User: What is the target, and where does the binder sit?

Reply: It is a ferrous iron transporter FeoA-like domain-containing protein from Acidihalobacter. The site is an exposed strand with neighbouring helices and loops.

User: Here is the target: MSAGAARETRDSSGSSEGEFPLMLAVVGERVRVVACNGGEAMVKRLAAMGLGLGSELQLVQREGAAGAVVMQGASRMAIGLGLLHRIRVEKV

And the starting 86-residue minibinder: PSEEEREKVEKLLNRLLSEDFREELKKMSPEERRKVLKEAFERLEELAKKLGIPFKFVYDEEEDGGDFRENPFLFRAMRESLMENQ

Predicted complex (target, then binder):
């Protein structure tokens, strides 16, 4: 019975393997913000704009590499390229 | 949501997407450009809220600010998004 050993595979670095830049999300994918590159100051800026840690988003539109539109609840957000590569997410 | 409010949003977006506005941005200092763009985003967000379609712009002023002179993605994305939400 190996259910406990295979459960979630929650080694010390599980979240780092499961997280990726928002820029790599696919249209229709639901994700959660788990980190951002740029330190605590960037995290606070993103939170003030509505993209704090723990935010759940669905990617609804991409315009090539220039940016993306996401849904957060009933709100839409157009996110510029400069932040798409800094916002790190995980699939939900 | 009135037709007049939709026309205000579309008219503002078309002006912000125009070549004239892009040329004006190129002439501005980085500080002037940042202020003008911030005011434009805030007005668009306010108008969208009045339409009952909440919309936000999220961008890095340092990395994305220069791109608005050549890449008006954020304004175009809003226009396309509002057309689908009729």
């Amino acid at each position: 019975m190996s259910a406990g050993a295979a459960r979630e595979t929650r080694d010390s670095s599980g979240s780092s393997e499961g997280e990726f830049p928002l820029m790599l999300a696919v249209v229709g994918e639901r994700v959660r913000v788990v980190a951002c590159n740029g330190g605590e100051a960037m995290v606070k800026r993103l939170a003030a704009m509505g993209l704090g840690l723990g935010s759940e988003l669905q990617l609804v539109q991409r315009e090539g590499a220039a940016g993306a539109v996401v849904m957060q609840g009933a709100s839409r957000m157009a996110i510029g390229l400069g932040l798409l590569h800094r916002i790190r997410v995980e699939k939900v | 949501p009135s037709e007049e409010e939709r026309e205000k949003v579309e008219k503002l977006l078309n002006r912000l997407l125009s070549e004239d506005f892009r040329e004006e941005l190129k002439k501005m200092s980085p500080e002037e450009r940042r202020k003008v763009l911030k005011e434009a985003f805030e007005r668009l967000e306010e108008l969208a809220k009045k339409l009952g379609i909440p919309f936000k712009f999220v961008y890095d002023e340092e990395e994305d600010g220069g791109d608005f002179r050549e890449n008006p993605f954020l304004f175009r994305a809003m226009r396309e998004s509002l057309m689908e939400n009729q």

How do they meet?

Reply: All structures and binding changes here are computed, not measured. Binder P54, K56 and V58 form backbone hydrogen bonds along target R76, A78 and G80, with a binder loop and helix 4 alongside. Each variant is compared with the parent, the best design so far.

User: Is P54->W/K56->M/F73->L a help, a hindrance, or neither?

Reply: Binder P54 rests on target S75, K56 on target M77, and F73 on target E63 and A66 through A68. The prediction is a large hindrance. No reliable pose emerges, so contacts cannot identify the cause.

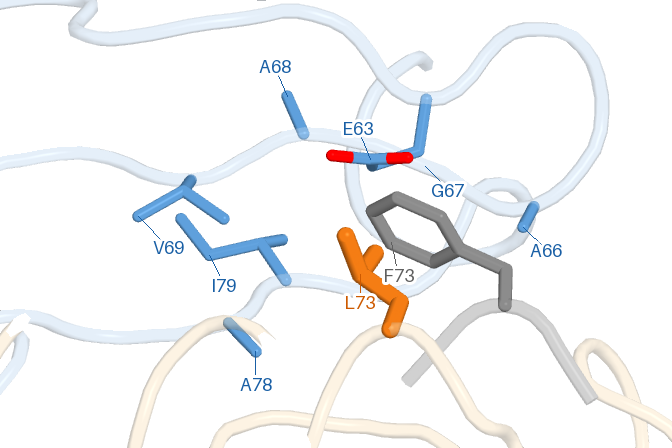
Binder F73->L near target E63, A66 and A68, with the old side chain gray, the new orange and target residues blue. The close-ups each come from a single predicted structure, whose polar contacts are dashed; the text goes by what most predictions agree on, which may be fewer bonds.

User: With F55->H/V58->I, would you call the binder stronger or weaker?

Reply: In the binder strand, F55 lies against target R76 and A78, and V58 against target M49, L51, M77 and I79. Predicted binding is weaker, and the pose uncertain. Histidine's polarity or isoleucine's shape may disturb the strand's fit.

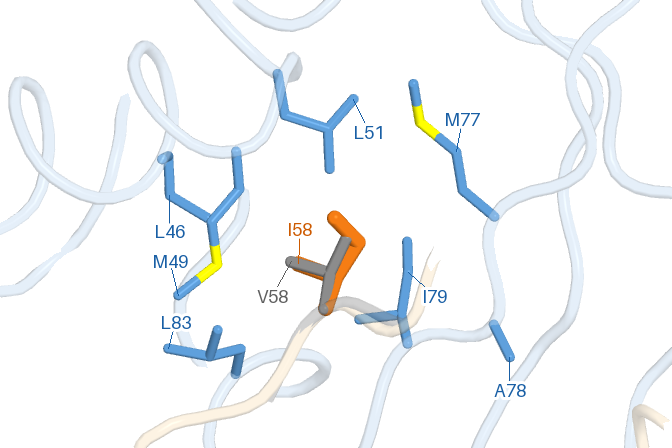
Binder V58->I among target M49, L51, M77 and I79.

User: Would ordering Y59->L/R76->W give me a better binder?

Reply: Binder loop residue Y59 grazes target R45, M49, G80 and L83, while R76 in helix 4 grazes target E63. No, expect a worse binder. Without a dependable pose, the reason stays open.

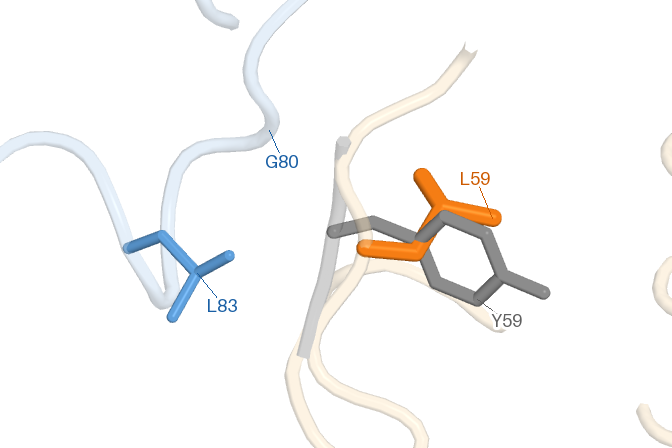
Binder Y59->L near target G80 and L83.

User: What is your verdict on D60->V/F73->R?

Reply: Binder loop residue D60 forms a salt bridge with target R45 and touches target L83; F73 covers the target turn around G67. Neither help nor hindrance is predicted. V60 still meets target L83, and R73 hydrogen-bonds to the target E63 backbone. Binder E62 takes over the salt bridge, perhaps compensating.

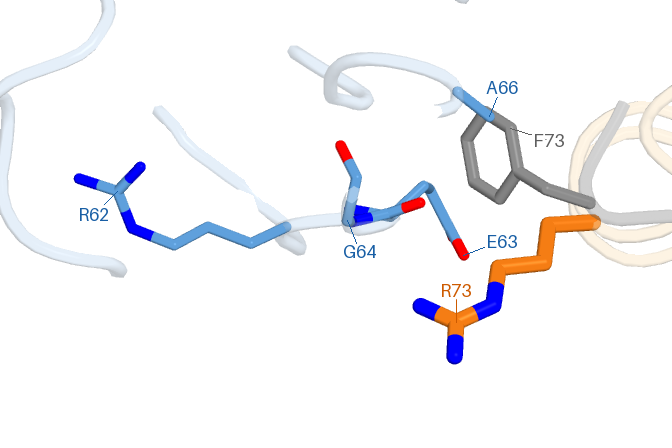
Binder F73->R near target E63 and A66, with the old binder laid onto the new pose.

User: Stronger or weaker with V58->L alone?

Reply: Binder V58 occupies the target's M49, L51, M77 and I79 patch. Predicted binding is comparable to before. Leucine keeps those contacts and the backbone bonds, suggesting that this hydrophobic patch accepts a slightly larger side chain without rewarding it.

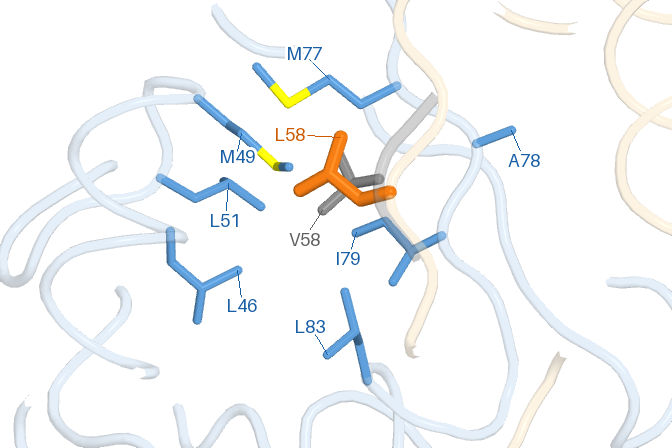
Binder V58->L among target M49, L51, M77 and I79.

User: Would D60->N/E80->D give me a better binder?

Reply: Binder D60 pairs with target R45; E80, in helix 4, hydrogen-bonds to target Q61 but sits near negatively charged target E63. No, the prediction is an equivalent binder. N60 hydrogen-bonds to target R45 and touches target G82 and L83, while the shorter D80 hardly reaches target Q61. Position 60 apparently needs no charge.

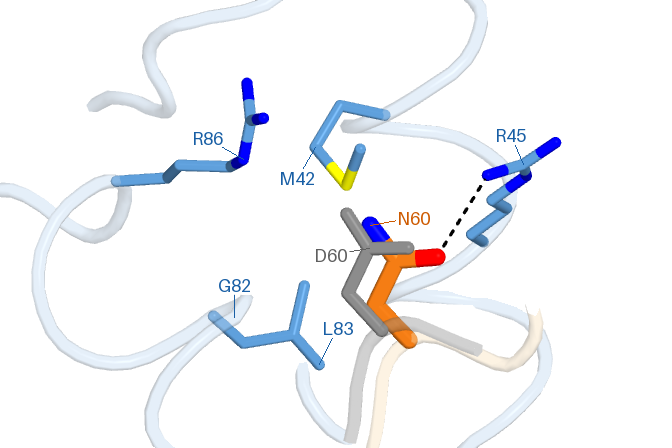
Binder D60->N near target R45, G82 and L83.

User: Does F73->I/L74->Y help or hinder?

Reply: In helix 4, F73 covers the target turn and L74 contacts target A78 and I79. Neither, really, as modelled. I73 stays on the turn and reaches target V69, while Y74 meets target A78 and G80, plausibly preserving enough packing.

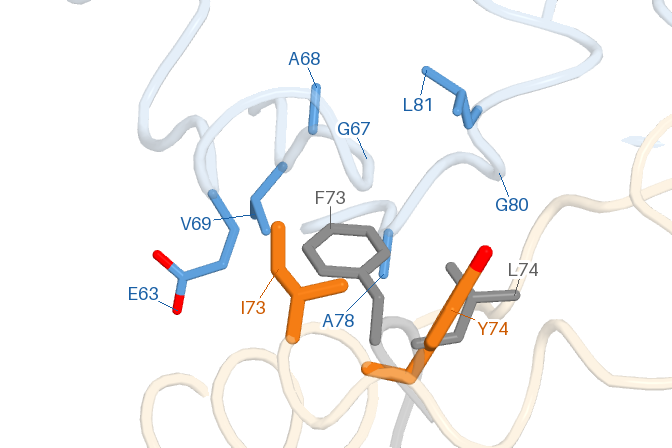
Binder F73->I/L74->Y near target A68, V69, A78 and G80.

User: Would N71->F make it stronger or weaker?

Reply: Binder N71, in helix 4, only brushes target A66. Predicted binding is stronger, and this becomes the parent. F71 makes no lasting target contact, but binder E62 gains a salt bridge with target R45, and binder E70 meets target G80 as binder D64 leaves it. The benefit may therefore be indirect.

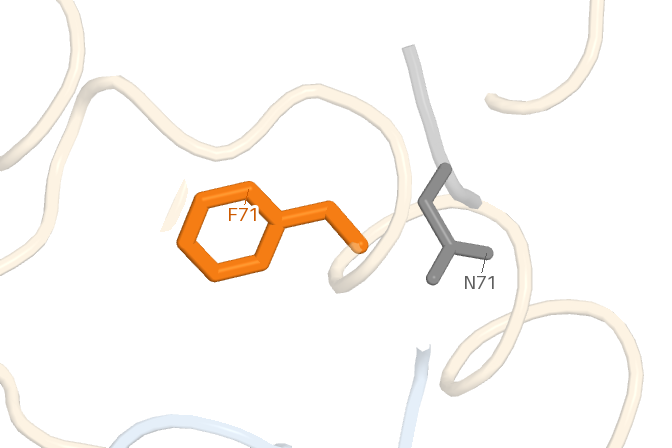
Binder N71->F, with the old binder laid onto the new pose and no target residue close enough to draw.

User: Would ordering K56->F/E63->M/F73->K improve on that?

Reply: Binder K56 touches target M77, binder E63 forms a salt bridge from its loop to target R86, and F73 covers the target turn. No, expect a far worse binder. F56 keeps the backbone bonds and adds target S75, M63 trades the bridge for contact with target G82, and K73 loses target G67 and A68. Either loss might contribute, but neither is isolated.

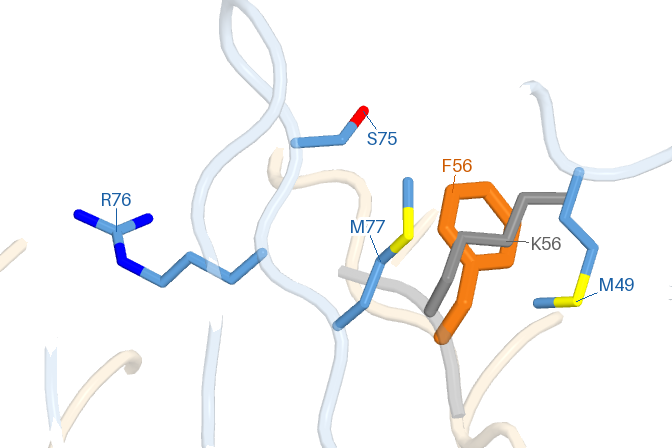
Binder K56->F near target S75, R76 and M77.

User: Your verdict on P1->S/A40->R/F68->L?

Reply: These sit at the binder's beginning, in helix 3 and in helix 4, none steadily touching the target. A predicted help, so all three join the parent. The new residues make no steady contact either, leaving the gain unexplained.

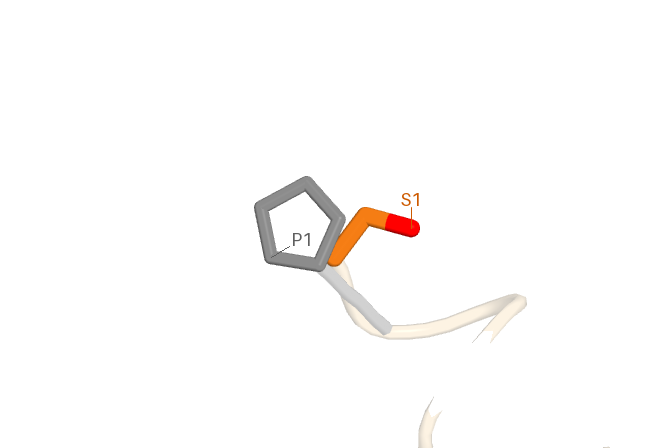
Binder P1->S, with the old binder laid onto the new pose and no target residue within drawing range.

User: Stronger or weaker with L74->V?

Reply: Binder L74 leans on target A78. Predicted binding is far weaker. Valine still touches that alanine, so the contacts offer no explanation. Since tyrosine is tolerated in an earlier variant, valine's shorter reach or poorer suitability for helices may be responsible.

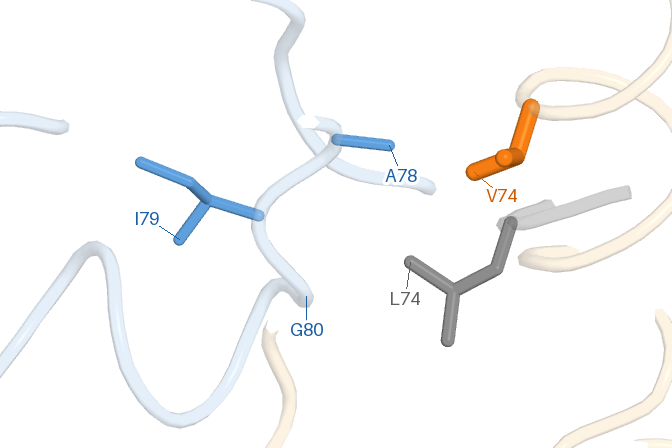
Binder L74->V beside target A78, I79 and G80.

User: Would K56->R/V58->N/A77->E give me a better binder?

Reply: Binder K56 and V58 pair with the target strand and touch target M77; A77, in helix 4, skims target Q61, V69 and A78. No, a far worse one is predicted, with no trustworthy pose. Asparagine probably suits the hydrophobic patch poorly, though the other substitutions could also matter.

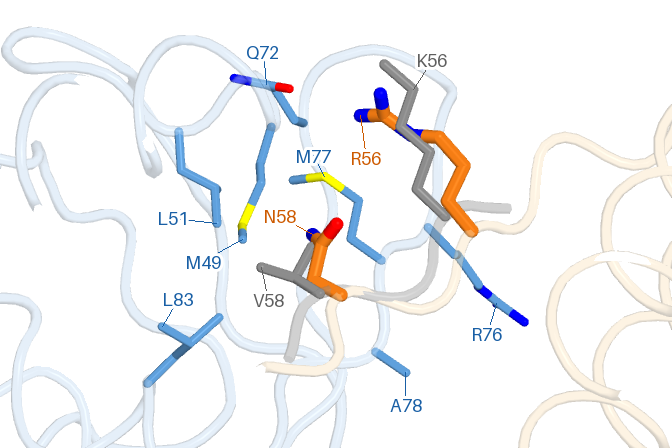
Binder K56->R/V58->N near target M49, L51 and M77.

User: Is F55->L/E70->Y/E80->N a help or a hindrance?

Reply: Binder F55 contacts target R76 and A78. In helix 4, E70 touches target G80 and hydrogen-bonds to the target L81 backbone, while E80 bonds to target Q61. A large hindrance is computed. L55 touches target R76 and M77, Y70 keeps target G80, and both hydrogen bonds disappear, possibly contributing to the decline.

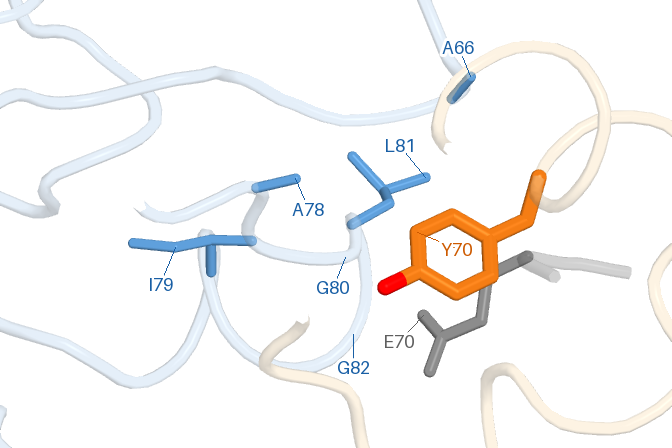
Binder E70->Y near target G80, L81 and G82.

User: Would you call Y59->K/A77->G/E84->K stronger or weaker?

Reply: The old contacts are all light: Y59 with target R45 and L83, A77 with target Q61, V69 and A78, and E84 with target Q61. Far weaker, by prediction. The new contacts are also faint. Glycine may loosen helix 4, or the lysines may be unwelcome near the target's arginines.

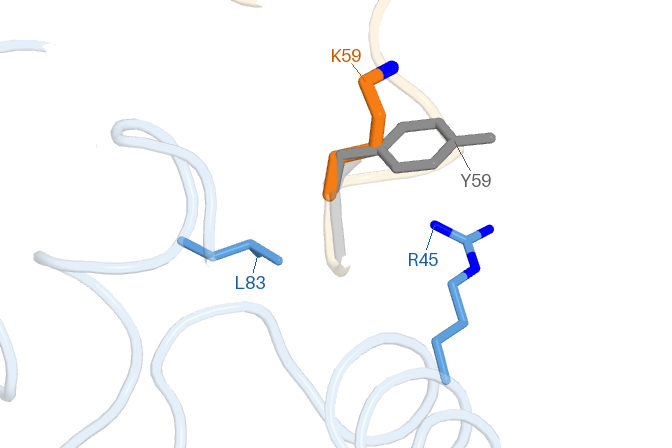
Binder Y59->K near target R45 and L83.

User: Would ordering K8->E/A48->M give me a better binder?

Reply: Binder K8, in helix 1, and A48, in helix 3, lack stable target contacts. Yes, a better binder is predicted, and it becomes the parent. Neither new residue engages the target, but binder R76 regains a salt bridge with target E63, possibly through a small shift in the fold.

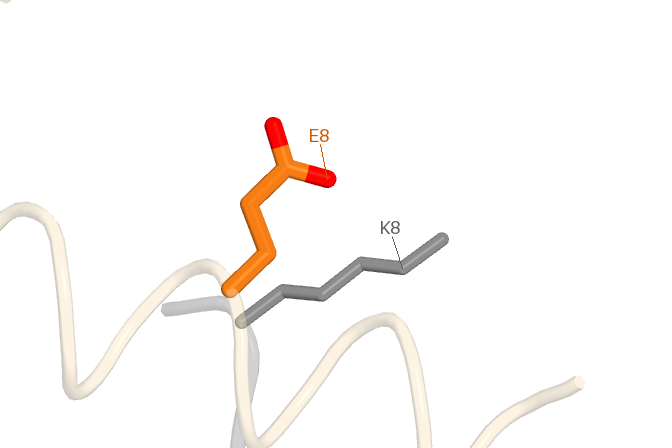
Binder K8->E, with the old binder laid onto the new pose and no target residue near enough to show.

User: And your verdict on G66->M/M83->E?

Reply: Binder G66, in a loop, and M83, in helix 4, have no consistent target contact. A predicted hindrance. Their replacements have none either, but binder L74 loses target I79. Removing a flexible glycine might alter how helix 4 settles.

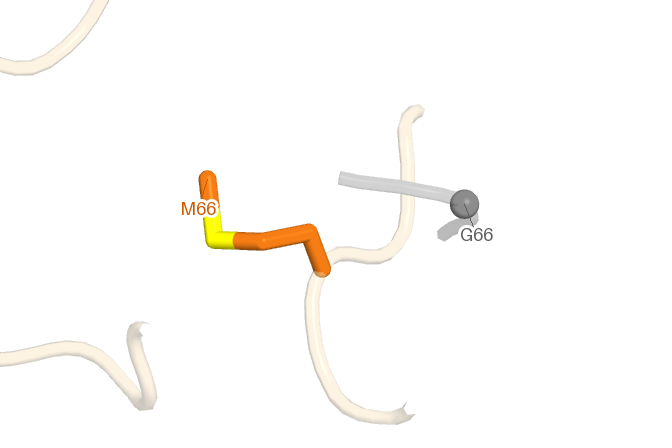
Binder G66->M, with the old binder laid onto the new pose and no target residue close enough to draw.

User: Which design is best overall?

Reply: The one carrying P1->S/K8->E/A40->R/A48->M/F68->L/N71->F. It is predicted to bind far better than the start, with a confidently modelled interface.

Its sequence is: SSEEEREEVEKLLNRLLSEDFREELKKMSPEERRKVLKERFERLEELMKKLGIPFKFVYDEEEDGGDLREFPFLFRAMRESLMENQ

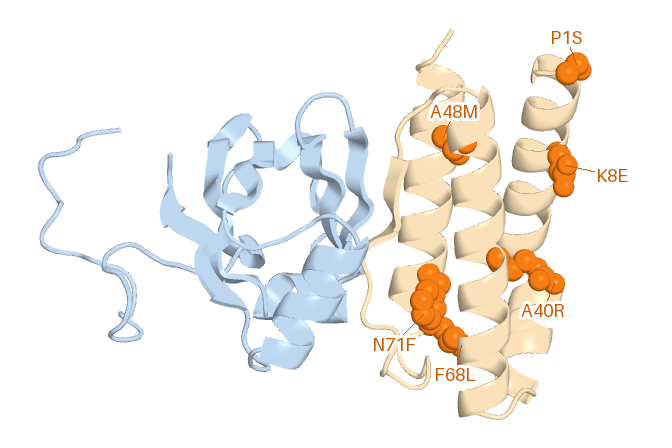
The final complex, with the target pale blue, the binder pale orange and side chains differing from the start as orange spheres.

User: What does this target want from a binder?

Reply: The predictions favor backbone pairing from binder positions 54 to 58 along target R76 to G80, retaining F55 and placing valine or leucine at 58 on the hydrophobic patch. In helix 4, they favor substantial side chains at 73 and 74: phenylalanine and leucine, or isoleucine and tyrosine.

Around that core, the best model uses acidic side chains. Binder D60 pairs with target R45 and R86, E62 with target R45, and E84 with target R76, while E70 bonds to the target backbone at L81 and G82. Binder R76 supplies a positive partner for target E63.

Every retained substitution lacks steady target contact, so supporting positions deserve attention. The predictions disfavor valine at binder position 74 and, less certainly because they come in combinations, a polar residue at 58, glycine or glutamate at 77, and replacing F55, Y59 or E70.